Substitutions in a minibinder against DegU

The target was the transcriptional regulatory protein DegU from Aliiroseovarius.

Target sequence: MKILLAVEDPTLSNSLNTALDTLPFHERLLVSTSRQALEAVGHGPFDLVILDYQLPDLQGMNTVSRLSRAFAQTKMALVLQGGSLELAQRAQQAGANAVLSRELDATDLARVLPLALRGKYVTLLNDLFHVNGRRPLSHLSEREIQVLRGLCDGLQNKEIAHSFSIQEVTVKMHMRAVVRKLGAKNRTHAAMIARDLNLI

Starting binder: QNLLNFPKSKDESESVVLYISEGIIYVWFDGEWYVFDYDPDKLSKKSKKNLKELLKLLKKYGFDYIVEKIKKILKIN

Co-folded model of the target and the binder:
């Protein structure tokens, strides 16, 4: 059994590798662009291609369709950040057997990927980004993301400040912005939101 | 939300959609949509009956993981 992972994001690739480690013996090939995925056709046959819709060179469902045709008879799982029923329908029409939320953890991936390998059609999407009318992580600056990660790791403000060589008052400013942009009532609530939505 | 028919598989019992949006659980299985409130306390008696039938069908057709996922969301055993 041979599996192609077309994934750039380290968090997603780590979750996929953890999930795949629970499966029977198989080979994996990791690529980080849709062009590299297309070039990997010659390293087949593959039983499954796992494709991140957010690959840097992916040009929408047209790219998904081209890959599906190139990997003829290979099962495809497409990973979306967010998504609608309309987008999921387009993905299945483009050739995806599985259409999966990026928010699925390794436990969920370990249970759903075998269904795709058996040729079942599975769509698991969750629009949790609109819980309480709040927007996704894309509204946070790079510094705000760093501060949020430290918060979710259980660090105090002075520990966060030390790790980035900035003043504690600067961390407090970023923390207020994080709390506001996540629509949280306080930093504890912000950490809960971030963990519940798999933002970190 | 406009509920759409999904592309046909070789057998509609080989296809499932689980979509959660704005406090509503949408399940497409075997050519039909099932719609439930995310909050189990808001489920009508009819909705609870429909849920039990859906879970039985999903398990019968090899979607045990989907059954487990729905039960976890609704906090039922």
């Amino acid at each position: 059994m041979k599996i192609l992972l077309a994934v750039e994001d380290p968090t997603l690739s780590n979750s996929l590798n953890t999930a795949l480690d629970t499966l029977p013996f198989h080979e994996r090939l990791l690529v980080s662009t849709s062009r590299q995925a297309l070039e990997a056709v010659g390293h087949g046959p593959f039983d499954l291609v796992i494709l991140d819709y957010q690959l840097p060179d992916l040009q929408g469902m047209n790219t998904v369709s081209r890959l599906s045709r190139a990997f003829a008879q290979t099962k495809m799982a497409l990973v979306l950040q967010g998504g609608s029923l309309e987008l999921a329908q387009r993905a299945q029409q483009a050739g995806a057997n599985a259409v999966l939320s990026r928010e699925l953890d390794a436990t969920d991936l370990a249970r759903v990927l075998p269904l795709a390998l058996r040729g079942k059609y599975v769509t698991l999407l969750n629009d949790l980004f609109h819980v309480n009318g709040r927007r996704p992580l894309s509204h946070l600056s790079e510094r705000e993301i760093q501060v949020l990660r430290g918060l979710c790791d259980g660090l105090q403000n002075k520990e966060i400040a030390h790790s980035f060589s900035i003043q504690e008052v600067t961390v407090k400013m970023h923390m207020r912005a994080v709390v506001r942009k996540l629509g949280a009532k306080n930093r504890t609530h912000a950490a809960m939101i971030a963990r519940d939505l798999n933002l970190i | 939300q406009n509920l759409l028919n999904f592309p046909k598989s070789k057998d509609e019992s080989e296809s499932v959609v689980l979509y959660i949006s704005e406090g509503i659980i949408y399940v497409w299985f075997d050519g039909e949509w099932y719609v439930f409130d995310y909050d189990p306390d808001k489920l009508s008696k009819k909705s609870k009956k429909n849920l039990k039938e859906l879970l039985k069908l999903l398990k019968k057709y090899g979607f045990d993981y989907i059954v487990e996922k729905i039960k976890k969301i609704l906090k039922i055993n």

All structures and binding outcomes here were predicted by computation, not measured.

The first variant was p.Ser15Asp + p.Ile20Tyr, both in the binder's first strand. Ser15 had grazed target Tyr121, while Ile20 had lain against target Asn126 and paired its backbone with Leu125 and Asp127. Following these substitutions, the target was predicted to be bound about as well as by the starting design, which remained the running best. Tyr20 kept the same contacts, and Asp15 hydrogen-bonded to the backbone of target Tyr121. The binder shifted, gaining a salt bridge from its Asp11 to target Lys120 but losing hydrogen bonds nearby, so gains and losses may have cancelled.

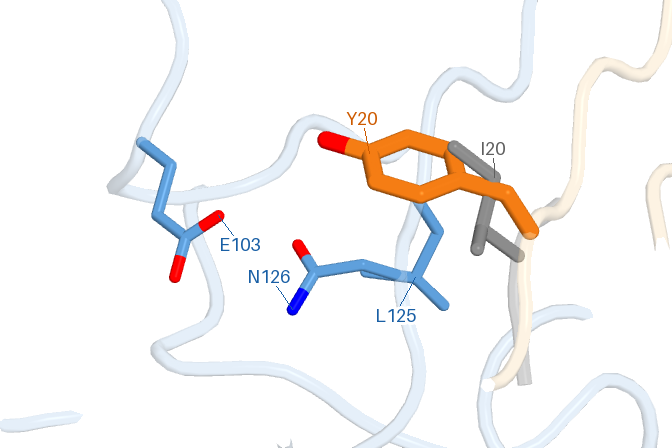
Binder p.Ile20Tyr, with the old side chain (gray) overlaid on the new (orange), beside target Glu103, Leu125 and Asn126 (blue). The close-ups each come from a single predicted structure, whose polar contacts are dashed; a bond that most other predictions lack is treated as absent in the text.

Next came p.Pro7Ser + p.Tyr65His. The binder's loop residue Pro7 had rested on target Gln89 and Gln93. Tyr65, in its second helix, had hydrogen-bonded to target Asp108 and contacted Arg111, Val112 and Leu124. The predicted effect was a looser hold. In a shifted pose, Ser7 only brushed target Gln92, and His65 kept the hydrogen bond but missed target Val112 and Leu124. Lost nonpolar contact at either site could have been responsible.

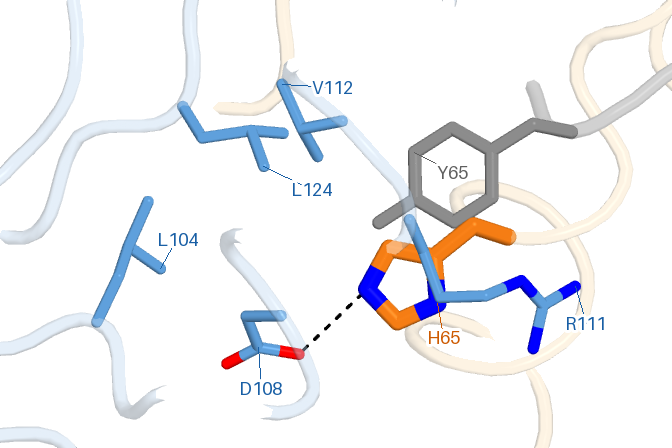
Binder p.Tyr65His with target Asp108, Arg111, Val112 and Leu124.

In p.Leu4Pro + p.Ser13His, both sites lay in the binder's opening loop. Leu4 had touched target Glu86, and Ser13 had no steady partner. Applied to the running best, the pair favored predicted binding and was carried forward. Pro4 settled against target Leu85, while His13 made no lasting contact. A leucine plausibly suited a nonpolar side chain better than a glutamate had, though neither substitution was tested alone.

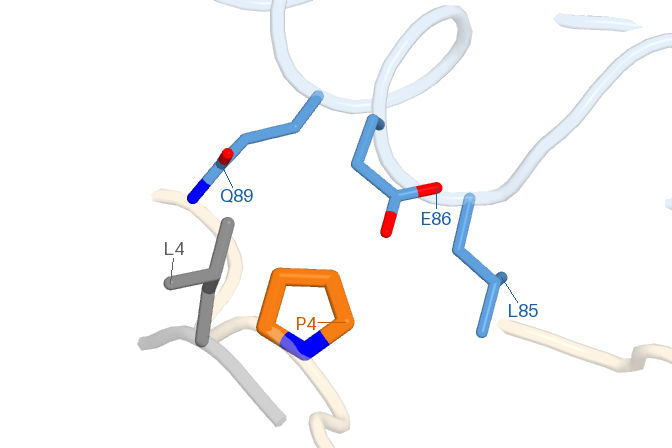
Binder p.Leu4Pro with target Leu85, Glu86 and Gln89.

The new running best then received p.Tyr19Leu + p.Lys69His. The strand's Tyr19 had covered target Leu85 and Leu125, and the second helix's Lys69 had formed a salt bridge with target Asp108. Afterwards the target was predicted to be bound far worse. Leu19 still reached both leucines, but His69 hardly met Asp108, and binder Tyr65 lost target Leu124. Histidine is shorter than lysine and mostly uncharged, so the broken salt bridge was a likely contributor.

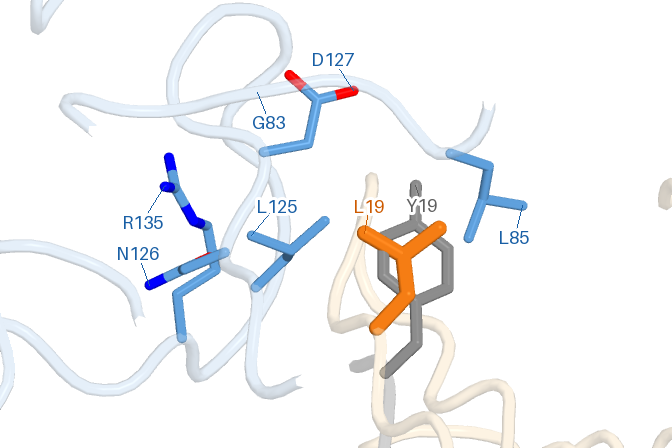
Binder p.Tyr19Leu with target Leu85, Leu125 and Asp127.

With p.Glu14Phe + p.Ile20Phe, an aromatic ring went at each end of the binder's first strand. The loop residue Glu14 had formed a salt bridge with target Lys120 and a backbone bond with Tyr121; Ile20 had sat on target Asn126. The computed hold became looser. The pose moved and the salt bridge vanished, although both positions kept their backbone bonds. Since tyrosine had been tolerated at position 20, the missing charge seemed the likelier cause.

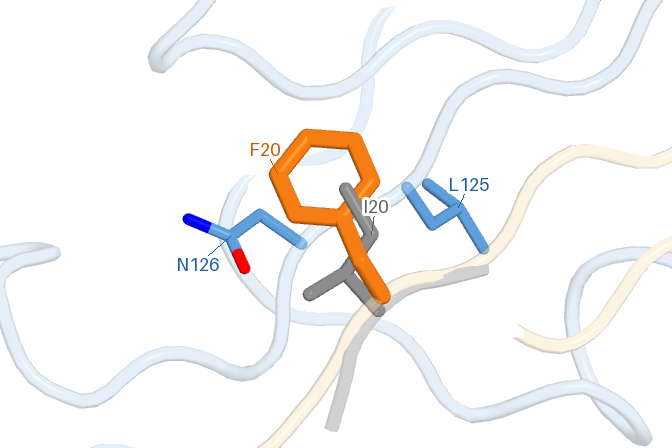
Binder p.Ile20Phe, old and new overlaid, with target Leu125 and Asn126.

The variant p.Leu18Tyr + p.Ile20His stayed on that strand. Leu18 had leaned on target Leu124 and paired its backbone with Thr123 and Leu125, a pairing Ile20 had continued to target Asp127. In the model, these substitutions disfavored binding. Tyr18 retained its contacts, but His20 lost both the Asp127 bond and the contact with target Asn126. The strand's end may have frayed, though a cost from the bulkier Tyr18 could not be excluded.

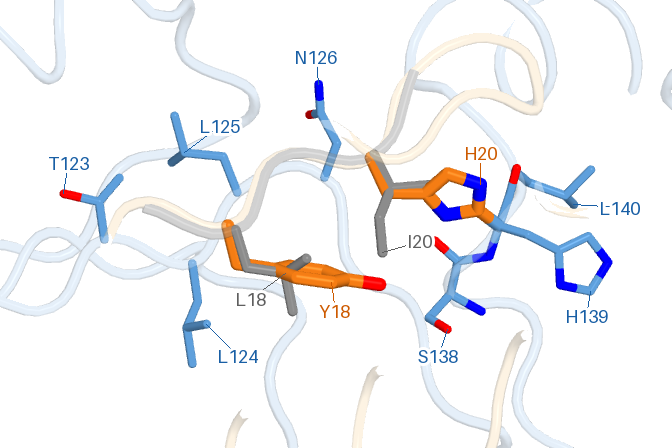
Binder p.Leu18Tyr + p.Ile20His, old and new overlaid, along target Thr123 to Asn126.

For p.Glu32Lys + p.Glu68Asp, the binder's third-strand Glu32 had lacked a stable contact, while its second-helix Glu68 had formed a salt bridge with target Arg111. Following the change, the target was expected to be bound about as well as before, and the running best stood. Asp68 kept the bridge and lay against Arg111, suggesting that a shorter acid could do the same job.

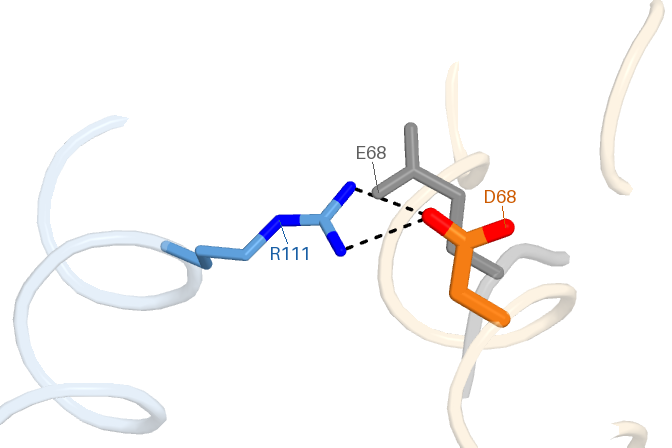
Binder p.Glu68Asp with target Arg111.

Then came p.Ser15Ala + p.Leu57Lys. Ser15 had skimmed target Gln92 and Tyr121, and Leu57, in the binder's first helix, had no regular partner on the target. The predicted hold was neither tighter nor looser, and the pair was not kept. Ala15 only grazed Tyr121 and Lys57 found no partner, so there was probably little to gain or lose.

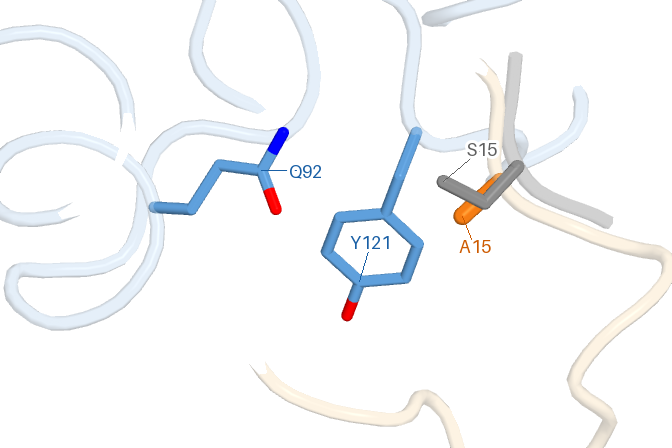
Binder p.Ser15Ala with target Gln92 and Tyr121.

In p.Glu14Gln + p.Val17Glu, the replaced residues were Glu14, the charged partner of target Lys120, and the strand's Val17, which had rested on target Thr123. Applied to the running best, the pair strongly disfavored predicted binding. Gln14 lost the salt bridge, as Phe14 had. Glu17 still touched Thr123, but the binder moved and its opening loop gave up contacts with target Leu85, Ala88 and Gln89. Replacing a strand-favoring valine with an acid may have compounded the loss of the bridge.

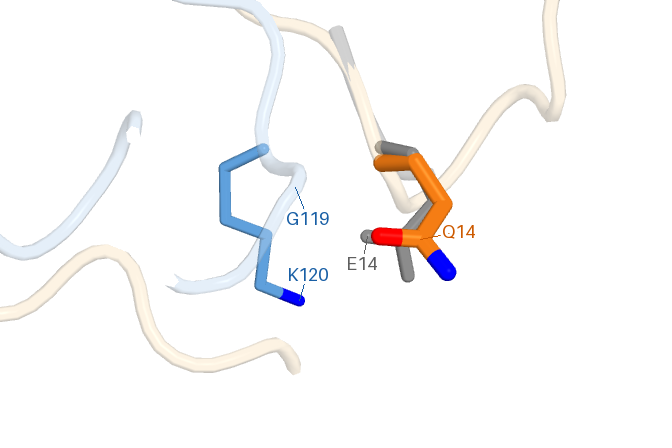
Binder p.Glu14Gln, old and new overlaid, with target Gly119 and Lys120.

The variant p.Leu3Ile + p.Val17Gln altered a loop leucine that had scarcely reached target Leu85, along with the same valine on target Thr123. With these substitutions, the target was predicted to be bound worse. Ile3 stayed marginal, while Gln17 added hydrogen bonds to target Gln92 and Thr123, so the contacts did not explain the decline. Possibly those bonds failed to repay the cost of taking a polar side chain out of water.

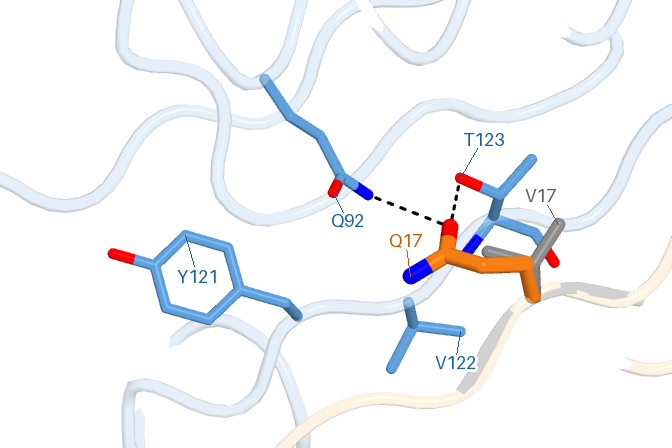
Binder p.Val17Gln, old and new overlaid, with target Gln92, Tyr121 and Thr123.

Next was p.Val16His + p.Glu68Ile. The strand's Val16 had nestled against target Val122 while bonding to the backbone of Tyr121 and Thr123, and Glu68 had paired with target Arg111. The computed effect was a far looser hold. No reliable pose emerged, so new contacts could not be read. Crowding of the paired strands by histidine and removal of the acid facing Arg111 were both possible causes.

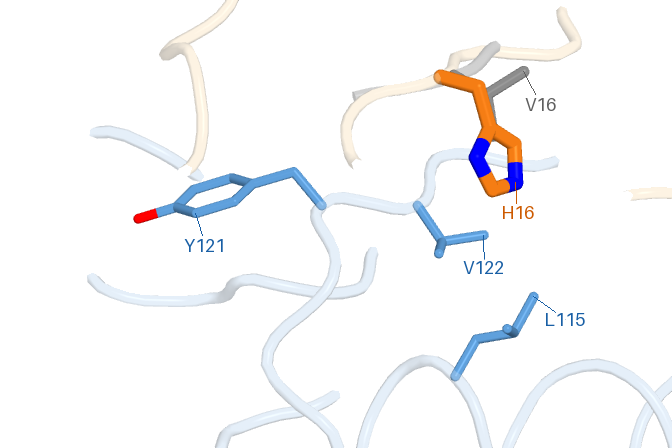
Binder p.Val16His with target Leu115, Tyr121 and Val122.

Both sites in p.Tyr19Val + p.Ser21Asp lay late in the binder's first strand. Tyr19 had contacted target Leu85 and Leu125, and Ser21 had brushed target Asp127. The pair was roughly neutral for predicted binding and was left behind. In a shifted pose, Val19 met target Leu128 and Asp21 hydrogen-bonded to target His130. These contacts may have made up for those the tyrosine had supplied.

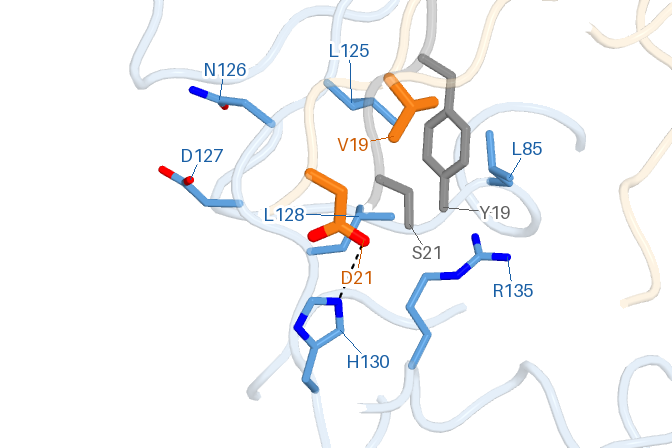
Binder p.Tyr19Val + p.Ser21Asp with target Leu85, Leu125, Leu128 and His130.

The variant p.Pro4Asp + p.Leu18Asn put polar residues where Pro4 had touched target Leu85 and Leu18 had touched target Leu124. Following this, the target was predicted to be bound far worse than by the running best. The binder moved, placing Asp4 by target Ile166 and breaking the bridge between its Lys69 and target Asp108. Asn18 kept its backbone bonds but lost Leu124, which suggested that strand pairing needed support from hydrophobic side chains.

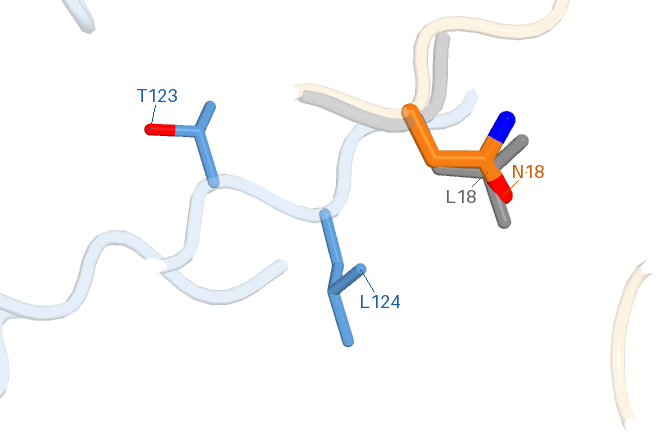
Binder p.Leu18Asn, old and new overlaid, with target Thr123 and Leu124.

In p.Ser15Val + p.Phe63Trp, Ser15 had been in faint contact with target Gln92 and Tyr121, and Phe63, in the loop between the binder's helices, had lain on target Lys120. The predicted hold was tighter, and this variant became the running best. Val15 sat against Tyr121, and Trp63 spanned target Leu115, Lys120 and Val122, while binder Val16 lost its contact with Val122. Broader nonpolar coverage probably helped, although the credit could not be divided between the substitutions.

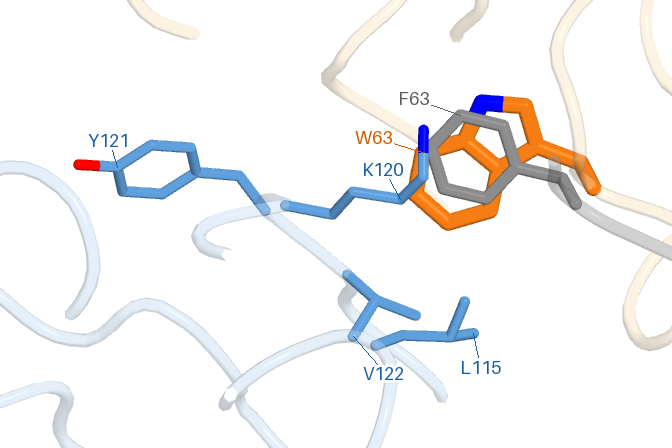
Binder p.Phe63Trp with target Leu115, Lys120, Tyr121 and Val122.

That design received p.Pro7Asn + p.Lys10Tyr in its opening loop, where Pro7 by then only skimmed target Gln92 and Lys10 had no consistent contact. The pair was computed to be about neutral for binding and was not retained. Neither new residue engaged the target steadily, though binder Lys8 came to rest on Gln92. This stretch appeared to contribute little in that design.

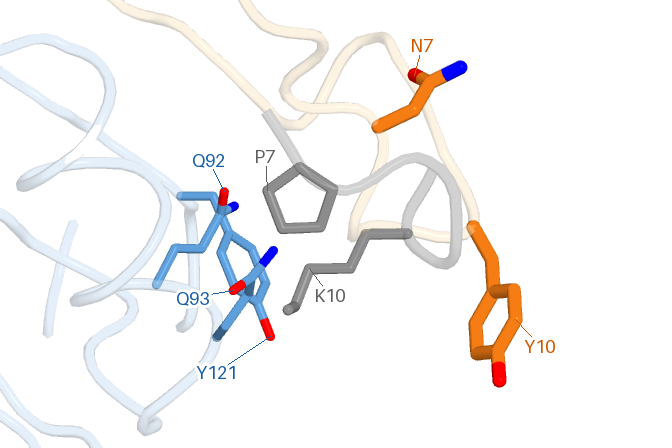
Binder p.Pro7Asn + p.Lys10Tyr with target Gln92, Gln93 and Tyr121.

The best design overall carried p.Leu4Pro + p.Ser13His + p.Ser15Val + p.Phe63Trp. It had a confidently modelled interface and was predicted to bind better than the start.

Final binder: QNLPNFPKSKDEHEVVVLYISEGIIYVWFDGEWYVFDYDPDKLSKKSKKNLKELLKLLKKYGWDYIVEKIKKILKIN

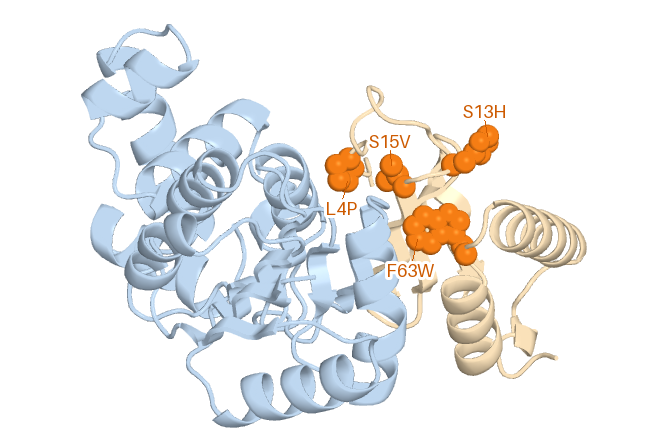
The final complex, with the target pale blue, the binder pale orange and the substituted side chains as orange spheres.

The predictions favored a binder whose residues 14, 16, 18 and 20 paired their backbones with target Tyr121 to Asp127, with nonpolar side chains along the strand: valines at 15 to 17, leucine at 18 and isoleucine or tyrosine at 20. In the best design, binder Pro4, Phe6, Tyr19 and Trp33 gathered around target Leu85. Large aromatics suited binder position 63, over target Leu115 and Val122, and position 65, over target Val112 and Leu124. Complementary charges completed the interface, with acids at binder 14 and 68 facing target Lys120 and Arg111, and lysine at binder 69 facing target Asp108.

As far as paired substitutions could show, the predictions argued against removing those charges, putting polar side chains at binder positions 16 to 18, or placing an acid at 4 or histidine at 20 or 65.